Designing a nanobody against an Aeromonas Hpt domain

The target, an Hpt domain-containing protein from Aeromonas, has the sequence: GISWLTLFGDEEVARSMAREYLEANRQDGEDMMLALARQDTQALVETAHRIKGAARMVGQQALATEAAQLEAAARLKQLDRLDELGQTVQALMDAIRGEMELWLDE

The starting nanobody has the sequence: QVQLVESGGGLVQAGGSLRLSCAASRSSLIFYVMGWYRQAPGKQRELVADIDALGYIDYADSVKGRFTIARDNAKNTAYLQMNSLKPEDTAVYYCNAWHFAGPGSDLWGQGTQVTVSS

Residues are numbered sequentially along each chain, not by an antibody convention. All structures and changes in binding here are computed predictions, not measurements.

The site lies mainly on the target's helices. The nanobody's CDR3 meets a largely hydrophobic patch that includes target Met17, Tyr21, Ala54 and Met57, with Glu20 and Arg50 alongside. CDR2 faces target His49, Lys52, Arg56 and Met57, while CDR1 touches Phe8 and the framework rests against Gln42 and His49. Each round edits the best design so far, called the reference, and is compared with it.

1. The edits are A53Y, Y56W and A101K. Binder Ala53 grazes target Met57, Tyr56 lies against target Arg56, and Ala101 sits on target Glu20 and Tyr21. Predicted binding is about the same, so the starting design remains the reference. Tyr53 packs against Met57 and hydrogen-bonds to its backbone, and Trp56 stays on Arg56, but Lys101 only brushes target Ala24, Gln27 and Arg50. Binder His99 gains a hydrogen bond to Glu20, while binder Phe100 loses target Phe8. Gains and losses may cancel.

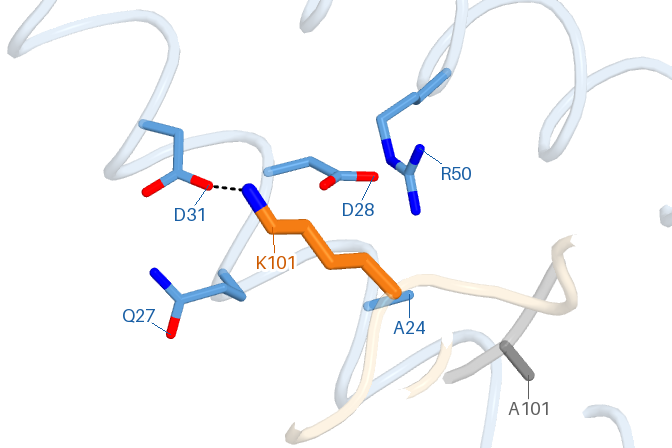
A101K near target Ala24, Gln27 and Arg50, with the old binder laid onto the new pose, the old side chain gray, the new one orange and target residues blue. Here and below, any dashes link polar atoms that lie close in one sampled model; only those that persist from model to model count as bonds in the text.

2. V33T in CDR1 comes with G102Y and P103G in CDR3. Binder Val33 has no steady contact, Gly102 skims target Ala24 and Arg50, and Pro103 rests on target Ala24 and Gln27. The variant is predicted to bind more tightly and becomes the reference. Tyr102 now packs against target Glu20, Gly103 only grazes Ala24, and Thr33 stays clear of the target. The ring may add useful surface while glycine lets the loop adjust, though no single edit can be credited.

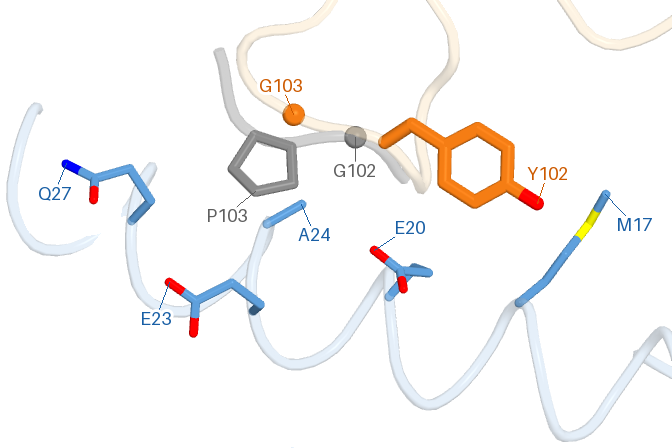
G102Y and P103G beside target Glu20, Ala24 and Gln27.

3. A101L enlarges the binder alanine that sits on target Glu20 and Tyr21. The model predicts weaker binding, and the edit is dropped. Leu101 keeps those neighbors and also reaches target Met17, so the contacts do not explain the loss. Touching more of the target is not necessarily an improvement.

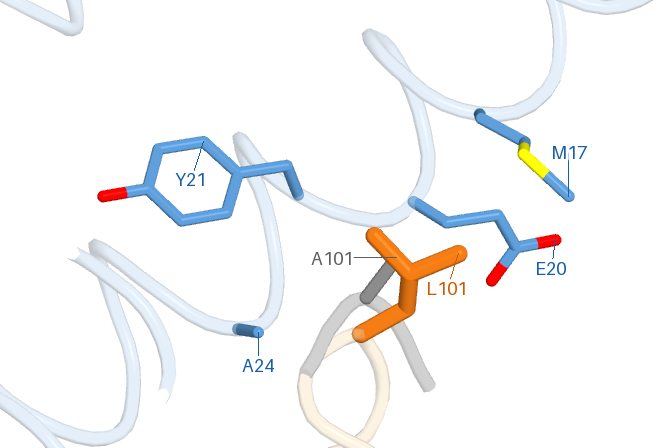
A101L among target Met17, Glu20, Tyr21 and Ala24.

4. This round combines F31I, F100M and A101V. Binder Phe31 touches target Phe8; Phe100 lies against target Phe8, Ala54, Met57 and Val58; and Ala101 meets target Glu20 and Tyr21. The variant is predicted to bind far more weakly and is set aside. The model cannot place it reliably, so its contacts are unknown. One plausible cause is that flexible methionine fills the hydrophobic patch less well than a rigid, flat ring.

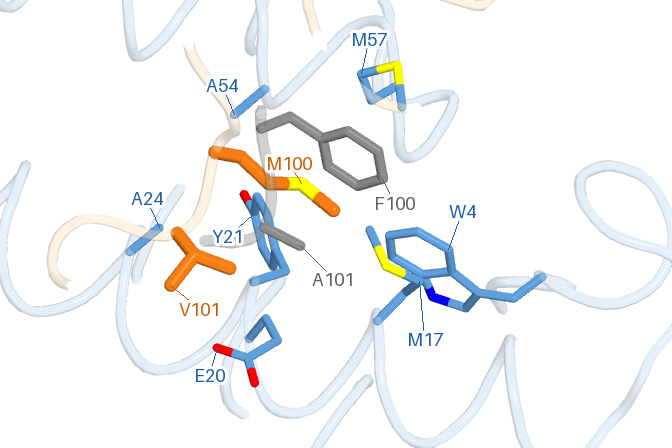
F100M and A101V near target Met17, Tyr21, Ala54 and Met57.

5. Next come F31L, L54F and F100I. Binder Phe31 contacts target Phe8, Leu54 leans on target Met57, and Phe100 occupies the hydrophobic patch. Predicted binding is much weaker, with no dependable pose, and the reference stands. All the new side chains are hydrophobic, which suggests that shape matters too. Since rounds 4 and 5 both replace Phe31 and Phe100, they cannot separate the two.

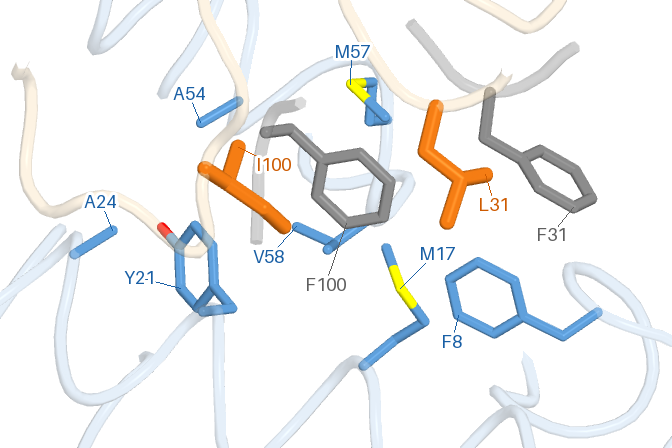
F31L and F100I with target Phe8, Met17, Ala54 and Met57.

6. S28N changes a CDR1 serine with no steady target contact, and A53P changes a CDR2 alanine that now packs against target Met57. The pair is predicted to bind more tightly, and both edits enter the reference. Pro53 keeps the Met57 contact, and Asn28 remains away from the interface. Proline restricts the backbone and might steady CDR2, but the unchanged contacts offer no explanation of their own.

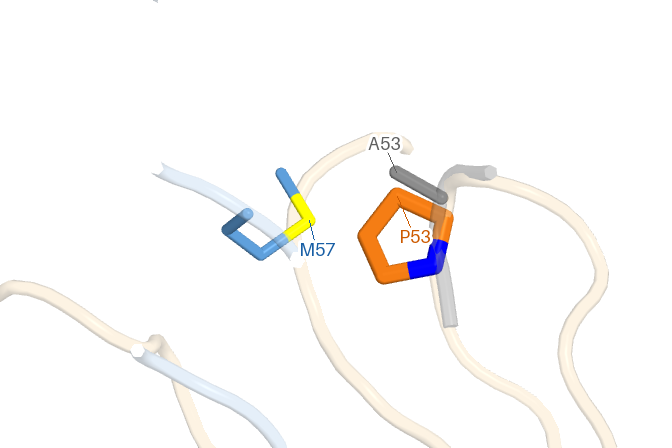
A53P next to target Met57.

7. The edits are D50Y, D58W and W98Y. Binder Asp50 hydrogen-bonds to target His49. Asp58 touches the same histidine and forms salt bridges with target Lys52 and Arg56, while Trp98 lies on target Arg50 and Gly53. The design is predicted to bind far more weakly and is discarded. No trustworthy pose emerges. Bulky, uncharged rings are probably poor substitutes for carboxylates facing a basic surface, and the smaller ring at 98 may add to the loss.

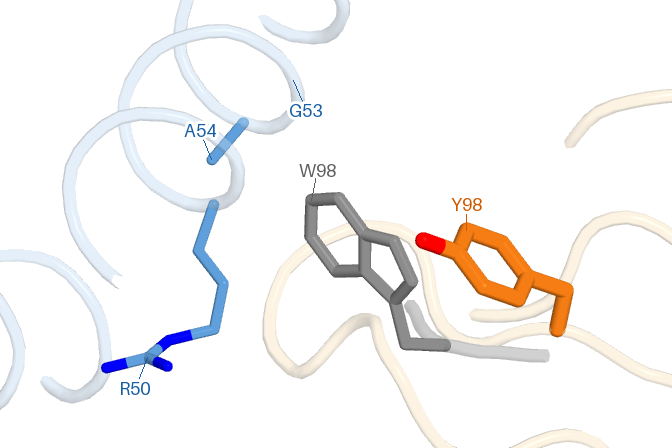
W98Y beside target Arg50, Gly53 and Ala54.

8. L54I alters the binder leucine on target Met57, and W98F alters the tryptophan on target Arg50 and Gly53. Much weaker binding is predicted, so neither is kept. Ile54 still meets Met57 and binder Asp50 gains packing against target His49, but Phe98 holds Arg50 without reaching Gly53. Tryptophan's broad indole ring may cover this stretch of helix better than phenylalanine can, although the edit at 54 could contribute.

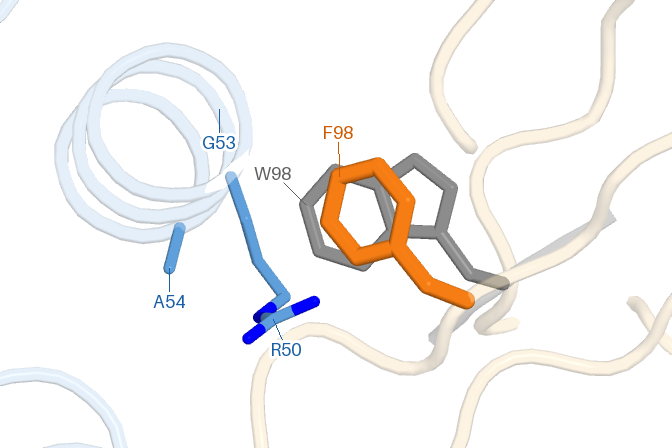
W98F against target Arg50, Gly53 and Ala54.

9. A101S, Y102G and G103R rework the tip of CDR3. Binder Ala101 rests on target Glu20 and Tyr21, Tyr102 rests on Glu20, and Gly103 skims target Ala24 and Arg50. This version is predicted to bind more weakly and is not carried forward. Ser101 hydrogen-bonds to Glu20 and Arg103 forms a salt bridge with it, while Gly102 only brushes Ala24. Polar contacts must compete with water, and these may not repay the packing lost at 101 and 102.

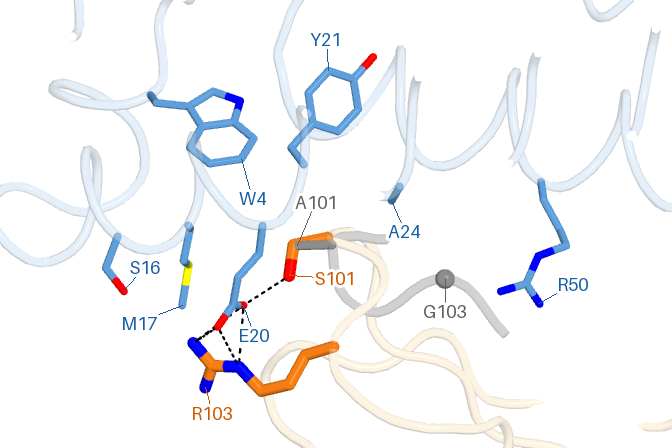
A101S and G103R around target Met17, Glu20, Tyr21 and Ala24.

10. H99T replaces a binder histidine that only grazes target Met17. The variant is predicted to bind more tightly and becomes the reference. Thr99 has no steady contact, but its neighbor Phe100 gains target Glu20, Tyr21 and Ala24 while leaving Trp4 and Val58. Binder Phe31 also lets go of target Phe8. This lone edit appears to act indirectly, perhaps because a smaller, beta-branched residue reshapes the loop and seats Phe100 better between the helices.

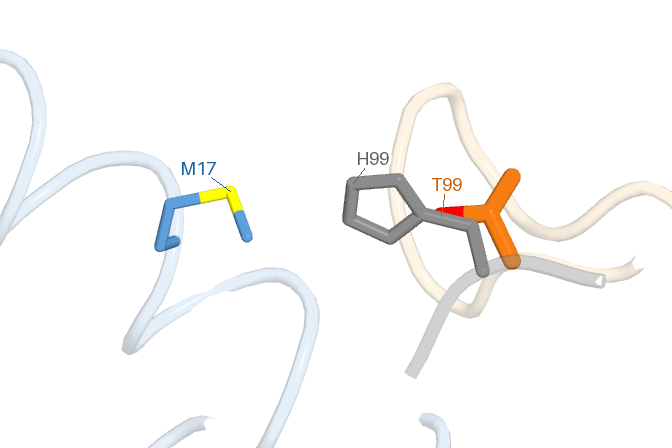
H99T near target Met17.

11. D50N is paired with W98F. Binder Asp50 hydrogen-bonds to target His49, and Trp98 packs against target Arg50. Predicted binding is far weaker, no reliable pose is found, and the reference is unchanged. Asparagine keeps aspartate's size but loses its charge, which may matter beside His49. W98F is also shared with round 8, strengthening the suspicion that this position needs tryptophan.

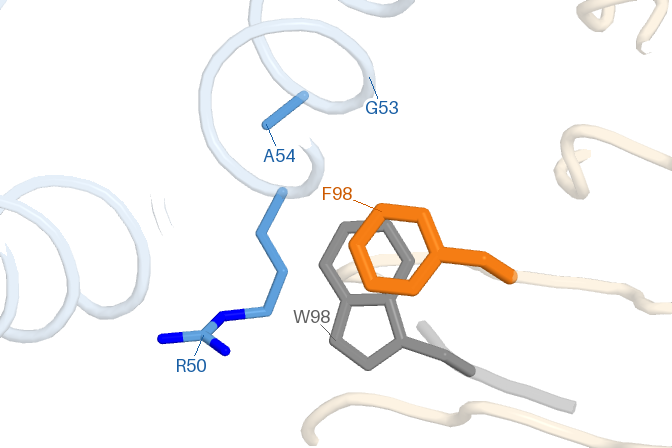
W98F with target Arg50, Gly53 and Ala54.

12. The edits are D58W, W98E and F100M. Binder Asp58 pairs with target Lys52 and Arg56 and touches His49, and Trp98 lies on target Arg50. Phe100 now nestles among target Met17, Glu20, Tyr21, Ala24, Ala54 and Met57. The variant is predicted to bind much more weakly and is dropped. Its placement is uncertain. Glutamate could in principle pair with Arg50, but that seems insufficient when both aromatic rings and the Asp58 charge are gone.

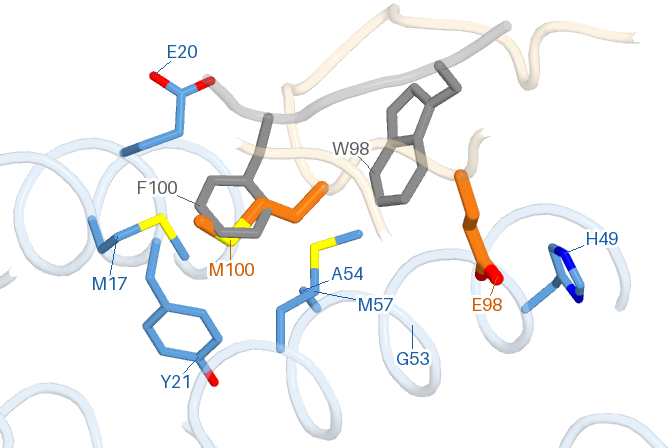
W98E and F100M near target Tyr21, His49, Ala54 and Met57.

13. L54M, W98D and F100N change the binder residues on target Met57, on target Arg50 and in the hydrophobic patch, respectively. Far weaker binding is predicted, without a credible pose, and the reference stays. Aspartate and asparagine are short and polar, so they probably cannot replace the surface that the rings cover and would be costly to bury.

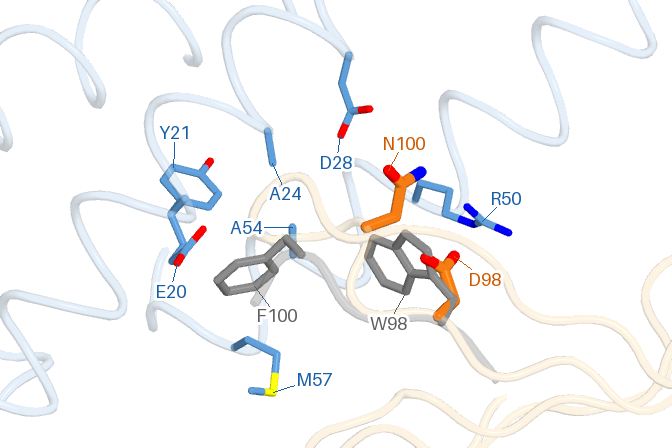
W98D and F100N near target Tyr21, Arg50, Ala54 and Met57, with the variant laid onto the earlier design's pose.

14. This round makes D58Y, A101S and Y102T. Binder Asp58 engages target His49, Lys52 and Arg56. In the current reference, Ala101 packs against target Met17 and Tyr102 only skims target Glu20. The design is predicted to bind far more weakly and is set aside. Tyr58 keeps His49 and hydrogen-bonds to target Arg75, but the salt bridges vanish. Ser101 just brushes Glu20, and Thr102 has no steady contact. The binder's framework also loses target Gln42, and its Leu54 moves from target Met57 to Arg56. Losing the charge at 58 may let the whole nanobody shift, though the CDR3 edits could share responsibility.

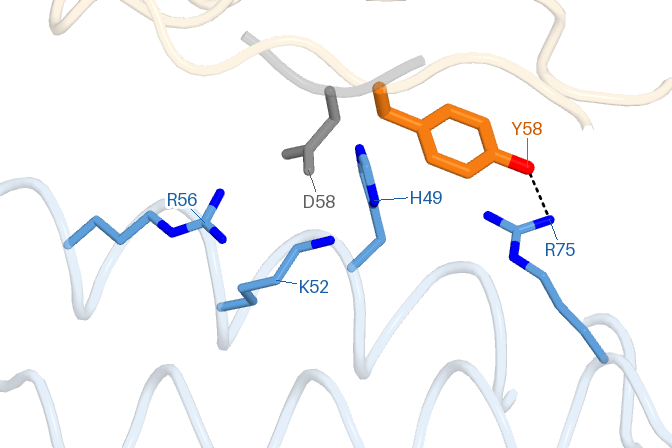
D58Y among target His49, Lys52, Arg56 and Arg75.

15. N96G removes a binder side chain that grazes target Arg50, and F100R replaces the ring in the hydrophobic patch. Predicted binding is much weaker, and neither edit is retained. The model settles on no convincing pose. Arginine would bring a positive charge into mostly nonpolar surroundings near Arg50, and glycine may loosen the base of CDR3.

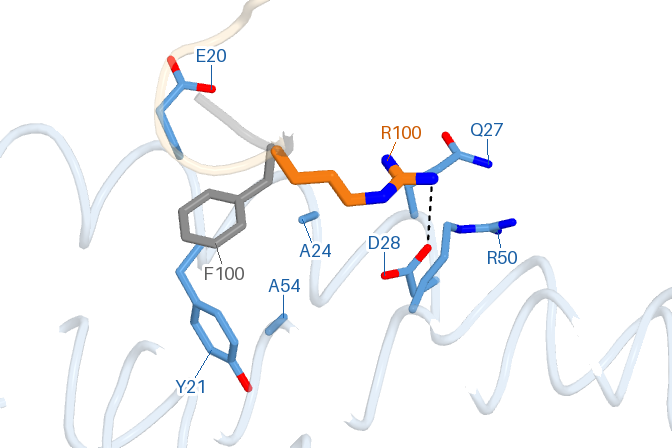
F100R near target Glu20, Tyr21, Arg50 and Ala54.

16. L54V shortens the binder leucine on target Met57, and A101V enlarges the alanine on target Met17. Predicted binding is essentially unchanged, so the reference holds. Val54 has no steady contact, while Val101 keeps Met17. Unless the edits offset each other, Leu54's contact is dispensable and valine is acceptable at 101. This points toward the accompanying edits as the main causes in rounds 4 and 8.

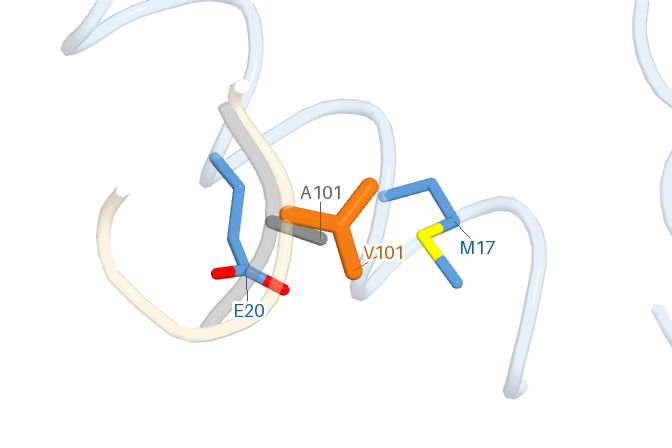
A101V beside target Met17 and Glu20.

The best design is the reference from round 10, carrying S28N, V33T, A53P, H99T, G102Y and P103G. It is predicted to bind far more tightly than the start, with a confidently modelled interface. Its sequence is: QVQLVESGGGLVQAGGSLRLSCAASRSNLIFYTMGWYRQAPGKQRELVADIDPLGYIDYADSVKGRFTIARDNAKNTAYLQMNSLKPEDTAVYYCNAWTFAYGGSDLWGQGTQVTVSS

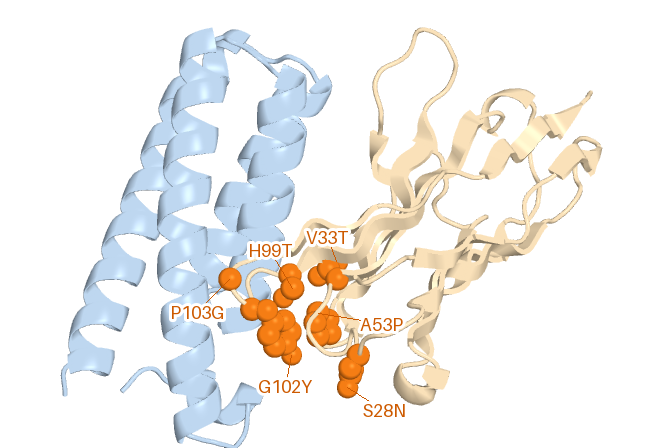
The final complex, with the target pale blue, the binder pale orange and side chains that differ from the start as orange spheres.

For this target, the predictions favor an aromatic CDR3 beside an acidic CDR2. Binder Phe100 fills the patch around target Met17, Tyr21, Ala54 and Met57, and binder Trp98 lies against target Arg50, which also pairs with binder Asp106. Binder Asp50 hydrogen-bonds to target His49, and Asp58 balances target Lys52 and Arg56. Every variant that replaces Asp50, Asp58, Trp98 or Phe100 is predicted to bind far more weakly, although each also carries other edits. The framework adds support, with binder Gln44 and Arg45 at target Gln42, Arg45 paired with target Glu46, and binder Leu47 on His49.

Around this core, the predictions favor residues that probably help position the loops: threonine at 99 and, as parts of combined edits, proline at 53, tyrosine at 102 and glycine at 103, whose backbone hydrogen-bonds to target Glu20. Binder positions 54 and 56 appear more tolerant, and 101 suits alanine better than leucine. The changes to avoid are shrinking or polarizing the rings at 98 and 100, neutralizing the aspartates at 50 and 58, and trading CDR3 packing for polar contacts with Glu20.